Changing a helical minibinder against a Bacteroidales HEPN domain-containing protein

The starting design was a 78-residue minibinder that lay with its first two helices against a largely helical site on the target, a HEPN domain-containing protein from Bacteroidales.

Target: MSTTIIPDDEMKALAISSLRYANSFFSTFQKSLNNEKSRFDNDLLYNFAVMSVEKYFVALLARFDWNAEHHMPIALYKEALPFEPELTEEMKQTAILIGKFEAICSLDGFGYRTPSTEELEAMASGIASIKNLVEKRIAEVTTSLEKIN

Starting binder: DSERSRFLRRMLIRFILFLLVEGDDPDEAEELFRLLRRLMRSDFSEEELRRRFRRLYRRYPRFFQRFGDFRYFFFRFF

Predicted complex (target, then binder):
Amino acid sequence: MSTTIIPDDEMKALAISSLRYANSFFSTFQKSLNNEKSRFDNDLLYNFAVMSVEKYFVALLARFDWNAEHHMPIALYKEALPFEPELTEEMKQTAILIGKFEAICSLDGFGYRTPSTEELEAMASGIASIKNLVEKRIAEVTTSLEKIN
Amino acid sequence: DSERSRFLRRMLIRFILFLLVEGDDPDEAEELFRLLRRLMRSDFSEEELRRRFRRLYRRYPRFFQRFGDFRYFFFRFF
């Protein structure tokens, strides 16, 4: 029923490209997490988590022929709710967790700190769930040759 | 240390990370990592952040167009 929405060519292209960027950011995040030789510390890894989640939600919304209007993870989650019945409470809590650190920096007055490795691992688990859902939805409107991996 | 400077630093860092993920030239990657390390370890003035951002924008205009969501924040601060 929700899967009957067919994006136009422009939105389909946006869904495919956004999924590719999201997967690239998430893959870099996962490969670097807990790798002591990684050139990316936890502050930089957090940025990949944010960038990946944002692009996953942009891709999901584009799959349903909707151009995302928000940028914060929890706002994107809420924007997707009318279209996607398989969004979970776990995915909501992941969006909240990631957004918590977006509002925090050393000089913002909210008690800035860098996410711990454990917090980044919790983000990774939730992002993987979002990735799997978004990949499934985009596969519904693409051929194998249009997929970026 | 202003709200604007912190936002510009964050956006510049994310643009550099995007370039590192999407780029394929090892010499350019090393230049980007050097800039990234400086951004993480030093306070830059708002003017210095804007100057560095303009330099990257001019060098990589096609990547900037693909960075998409940054455009929304860019108009607020440039």
């Amino acid at each position: 029923m929700s899967t009957t929405i067919i994006p136009d060519d422009e939105m389909k292209a946006l869904a495919i490209s956004s999924l590719r960027y999201a997967n690239s950011f998430f893959s870099t995040f996962q490969k670097s997490l807990n790798n002591e030789k990684s050139r990316f510390d936890n502050d930089l890894l957090y940025n990949f988590a944010v960038m990946s989640v944002e692009k996953y939600f942009v891709a999901l919304l584009a799959r349903f022929d909707w151009n995302a209007e928000h940028h914060m993870p929890i706002a994107l989650y809420k924007e997707a709710l009318p279209f996607e019945p398989e969004l979970t409470e776990e995915m909501k809590q992941t969006a909240i967790l990631i957004g918590k650190f977006e509002a925090i920096c050393s000089l913002d007055g909210f008690g800035y700190r860098t996410p711990s490795t454990e917090e980044l691992e919790a983000m990774a688990s939730g992002i993987a769930s979002i990735k799997n859902l978004v990949e499934k939805r985009i596969a519904e409107v693409t051929t194998s040759l249009e997929k970026i991996n | 240390d202003s709200e604007r400077s912190r936002f510009l630093r964050r956006m510049l860092i994310r643009f550099i990370l995007f370039l590192l993920v999407e780029g394929d030239d090892p010499d350019e990657a090393e230049e980007l990592f050097r800039l990234l390390r400086r951004l993480m370890r030093s306070d830059f003035s708002e003017e210095e952040l804007r100057r560095r951002f303009r330099r990257l924008y001019r060098r990589y205009p096609r990547f900037f167009q693909r960075f998409g969501d940054f455009r929304y924040f860019f108009f607020r601060f440039f």

All structures here were computed rather than measured, as was every verdict on whether a change helped or hurt binding.

On the binder's first helix, L17 sat among target F40, L44, N47, F48 and M51, with F18, L20 and V21 packing nearby. Binder R10 and R14 paired with target E102, and E22 with target R20. The second helix lay against target R39, F40, D43 and L44. Each mutant was built on the baseline, meaning the best design up to that point.

1. With F33L and F73I, predicted affinity fell. F33, on the second helix, had packed against target R39 and F40, but the smaller leucine reached only R39. Position 73 had no steady target contact either way, so the lost aromatic packing was the likelier cause.

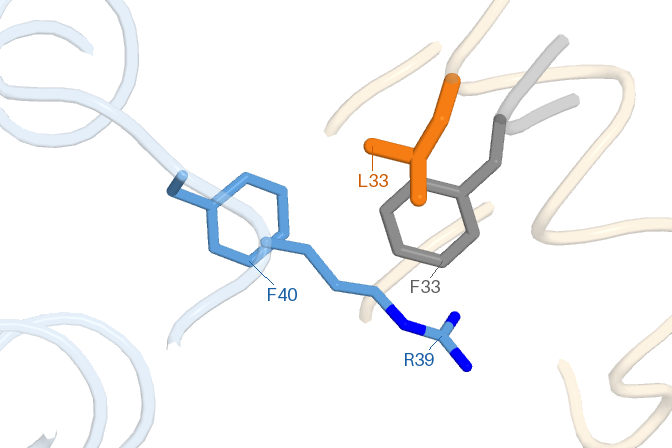
F33L beside target R39 and F40, with the old side chain gray, the new one orange and target residues blue. Dashes in these pictures mark polar contacts in a single prediction; a bond that most other predictions lack is treated as absent in the text.

2. In the D1I, F18I, E30D mutant, modelled binding was weaker than the baseline's. Isoleucine at 18 kept target F25 but traded Y21 for M51. The pose shifted and binder E22 lost its salt bridge to target R20. D30 still paired with target R39 and position 1 stayed out of contact, which pointed toward the missing ring at 18.

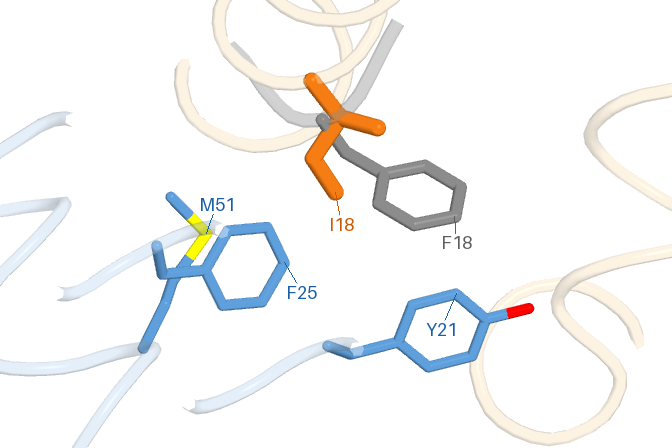
F18I with target Y21, F25 and M51.

3. With L17I and L36A, the binder was predicted to rank far below the baseline. No reliable pose emerged. Both leucines had packed on target L44, so branching one near the backbone and shortening the other may have undermined the same hydrophobic patch.

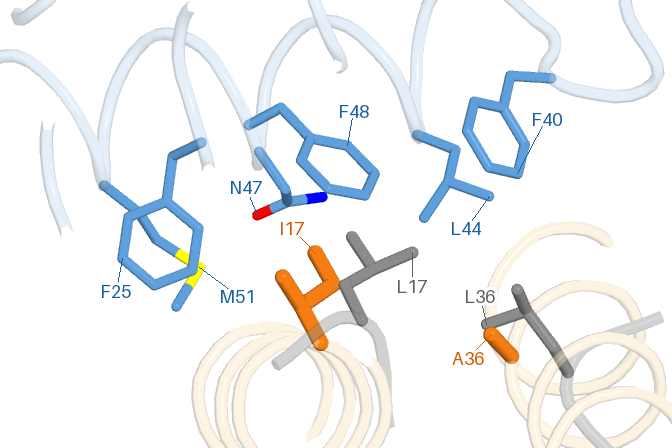
L17I and L36A with target F25, F40, L44, N47, F48 and M51.

4. Once R14N and L17S were in, expected affinity dropped sharply, again without a dependable pose. R14 had hydrogen-bonded to target N47, lain along V50 and M51, and paired with E102. Asparagine was probably too short and neutral to replace it, while serine offered little to L17's greasy surroundings.

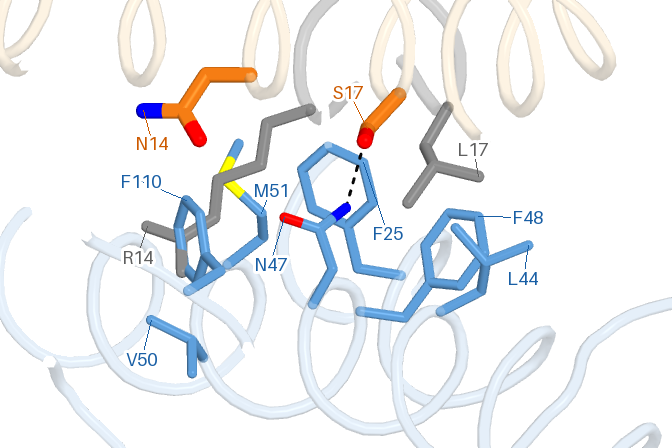
R14N and L17S with target F25, L44, N47, F48, V50, M51 and F110.

5. The E30W, F33Y, R66M mutant had weaker computed binding. Tryptophan gave up the salt bridge to target R39, and Y33 only grazed R39 and no longer packed on F40. The pose moved. M66, on the fourth helix, gained packing on target Y21, apparently too little to compensate.

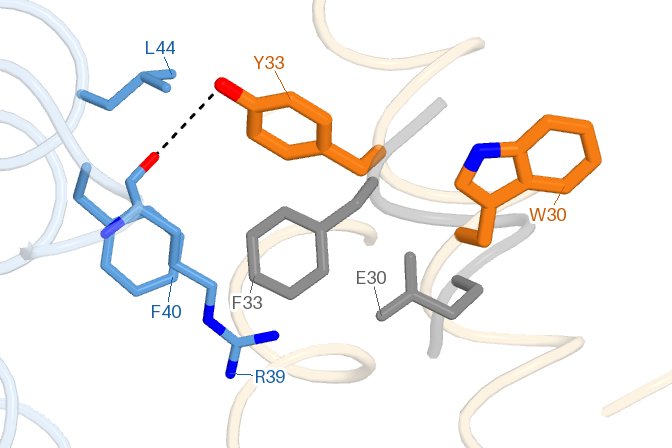
E30W and F33Y with target R39, F40 and L44.

6. R10K, L17I and F73I together put the binder far below the baseline in the prediction. K10 kept the salt bridge to target E102, and position 73 remained off the interface. I17 exchanged target F40 for F25, and in the shifted pose binder R14, F18 and V21 lost packing on target V50, F25 and F48, respectively. Even conservative changes seemed able to unseat this helix.

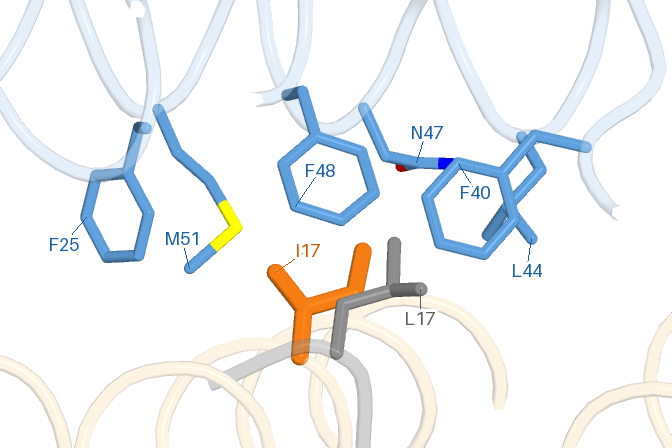
L17I with target F25, F40, L44, N47, F48 and M51.

7. With F18N and E22S, predicted affinity was lower. N18 retained only target F25, while S22 lost the salt bridge to target R20 and hardly reached Y21. The binder shifted and its E3 and R6 picked up target I104 and Y112, which apparently did not repay uncovering Y21.

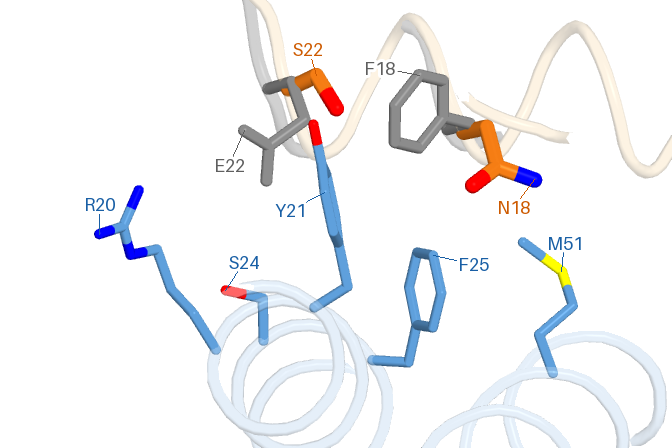
F18N and E22S with target R20, Y21, S24, F25 and M51.

8. In the R10I, L17F mutant, modelled binding weakened. I10 lost target E102 and lay against C105, S106 and L107, while the bulkier F17 left target F40 and L44 and reached I104. Binder R14 abandoned target N47 and V50 for E54 and the C105 backbone. The new pose had plenty of contacts, but they seemed a poorer fit.

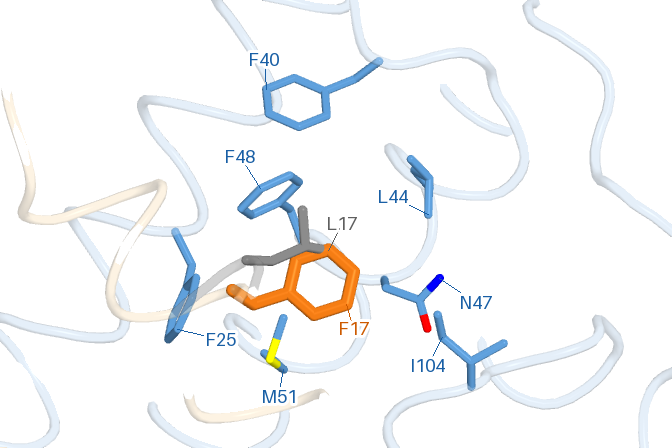
L17F with target F25, F40, L44, N47, F48, M51 and I104.

9. With R14K and F18M, the predicted ranking slipped below the baseline. Lysine paired with target E102 and E54 but lost N47 and V50, suggesting that charge alone could not replace arginine's broad, hydrogen-bonding tip. M18 kept target Y21 and F25, although binder E22 lost its bridge to target R20.

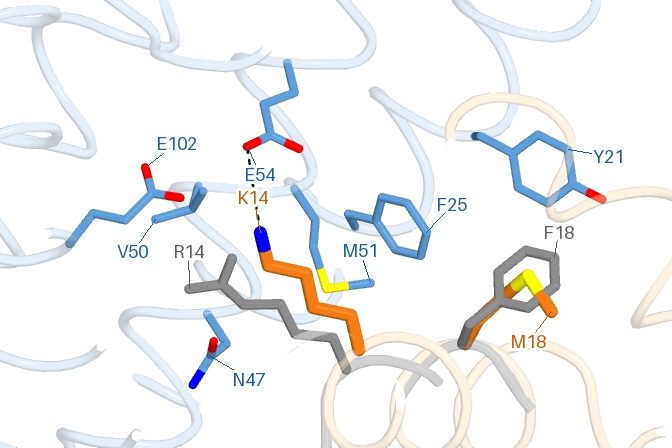
R14K and F18M with target Y21, F25, N47, V50, M51, E54 and E102.

10. Once R6A and R66E were in, expected affinity rose, and this mutant became the baseline. Alanine gave up R6's salt bridge to target D108. R66 had only brushed target Y21 and K55, whereas glutamate packed on Y21 and hydrogen-bonded to it. That bond, and removing a positive charge near K55, plausibly helped, though neither change was tested alone.

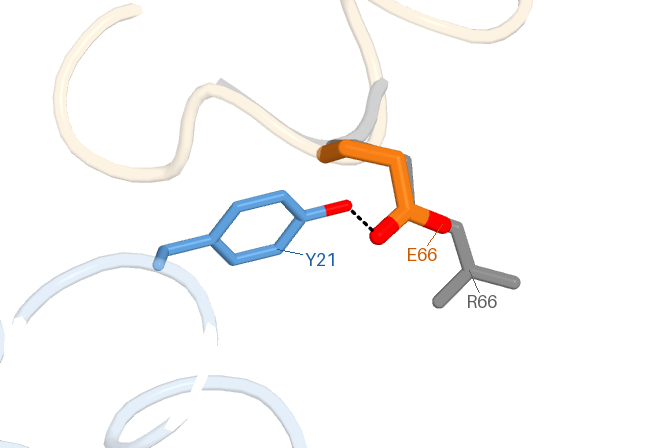
R66E with target Y21.

11. The I13M, L17I, V21N mutant was modelled to bind more weakly than the new baseline. Position 13 stayed marginal, and I17 lost target F40 and M51. N21 hydrogen-bonded to target S24 and T28 but stopped packing on F25. Polar gains apparently did not cover the hydrophobic losses.

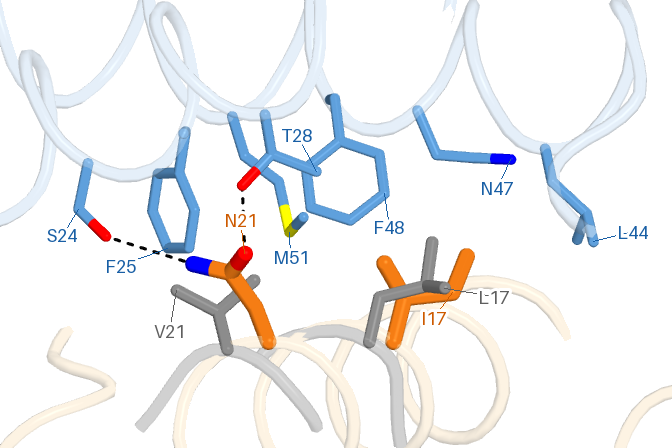
L17I and V21N with target S24, F25, T28, L44, N47, F48 and M51.

12. With F7E and E30Y, the binder was predicted to rank below the baseline. Like tryptophan earlier, tyrosine at 30 lost the salt bridge to target R39 and found no replacement. Position 7 had no steady target contact, though an effect on the binder's own fold remained possible.

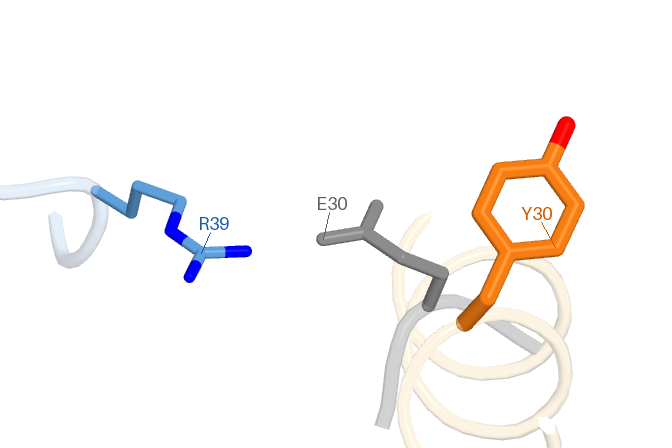
E30Y with target R39.

13. With L17F and F18P, predicted affinity plunged, and the complex could not be posed with confidence. Phenylalanine at 17 had still allowed a pose in mutant 8. Here the proline probably also distorted the first helix, besides removing the ring that met target Y21 and F25.

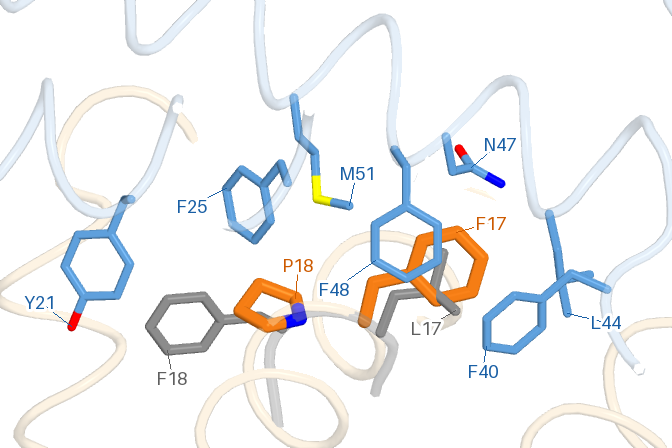
L17F and F18P with target Y21, F25, F40, L44, N47, F48 and M51.

14. In the S2R, M40K, R52E mutant, computed binding was stronger, and all three changes were carried forward. M40, on the second helix, had packed on target D43 and L44, while lysine instead formed a salt bridge with D41. R2 only skimmed target G109, and position 52 stayed off the interface. A positive charge beside this acidic spot was the likeliest explanation.

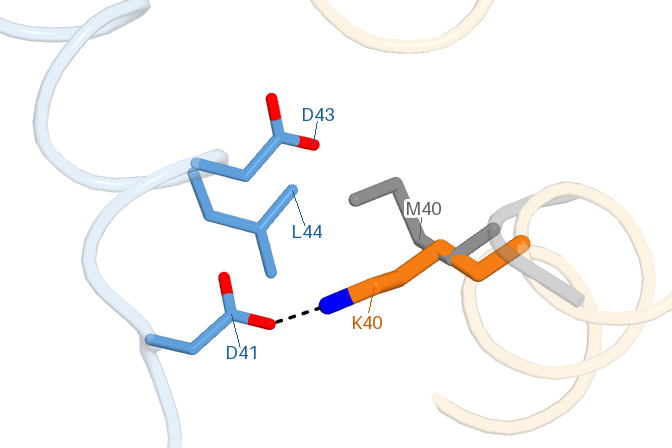
M40K with target D41, D43 and L44.

15. With R14L and L17S, the predicted ranking fell below that baseline. L14 kept only packing on target N47, losing the hydrogen bond, V50, M51 and the E102 pairing. S17 hydrogen-bonded to target N47 but packed only on F48. The binder shifted, and new hydrogen bonds from its R10 and E22 to target N47 and S24 seemed poor compensation.

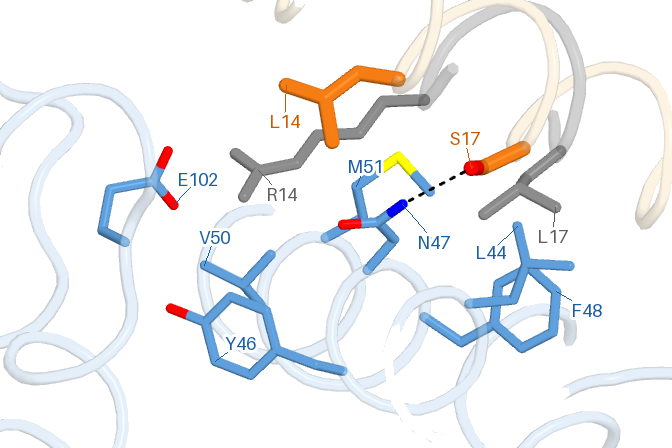
R14L and L17S with target L44, Y46, N47, F48, V50, M51 and E102.

16. Once L17V, V21L and Y72T were in, expected affinity was far lower. The shorter V17 held only target F48 and M51, L21 traded target T28 and F48 for S24, and T72 largely lost the tyrosine's packing on target H71. Binder L20 also left target F40, and E22 left Y21. Packing had thinned across the site, probably outweighing a new bridge from binder R14 to target E54.

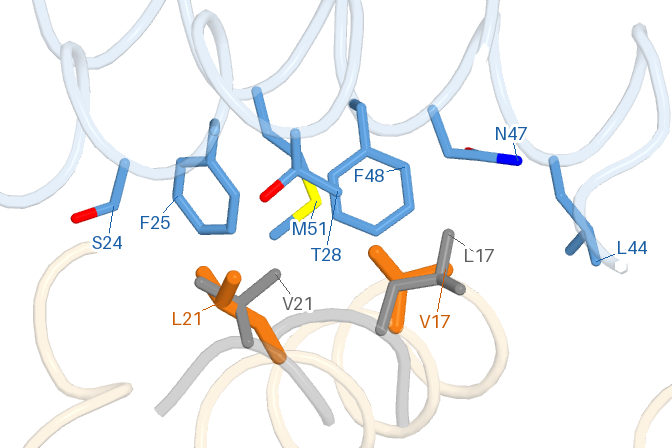
L17V and V21L with target S24, F25, T28, L44, N47, F48 and M51.

The best design was mutant 14, carrying S2R, R6A, M40K, R52E and R66E. It was predicted to bind better than the start, with a confidently modelled interface.

Final binder: DRERSAFLRRMLIRFILFLLVEGDDPDEAEELFRLLRRLKRSDFSEEELRREFRRLYRRYPRFFQEFGDFRYFFFRFF

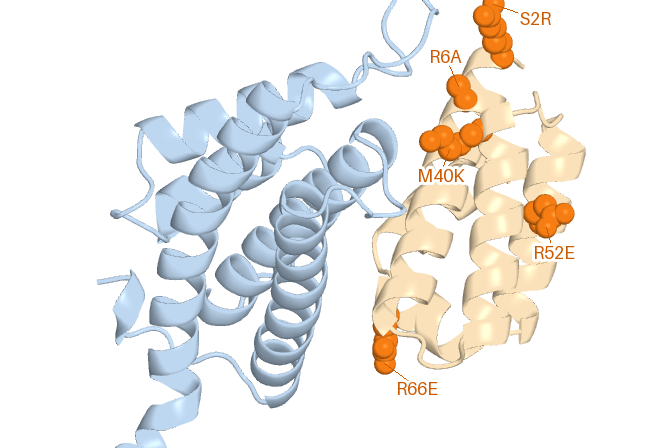
The final complex, with the target pale blue, the binder pale orange and side chains that differ from the start as orange spheres.

Since changes always came in groups, preferences at single positions remain inferences. The predictions favored a first helix with leucine at 17 for the target patch around F40, L44, F48 and M51, and arginine at 14 spanning target N47 and E102. Around these, they favored phenylalanine at 18 against target Y21 and F25, valine at 21, and hydrophobic L20, F33 and L36 over target F40 and L44.

At the rim, the predictions favored complementary partners: binder R10 for target E102, E22 for R20, an acid at 30 for R39, K40 for D41, and E66 for Y21, with Y72 resting on target H71. They argued against branched, bulky or polar replacements for L17, proline in the first helix, aromatics at 30, and trading central packing for extra hydrogen bonds.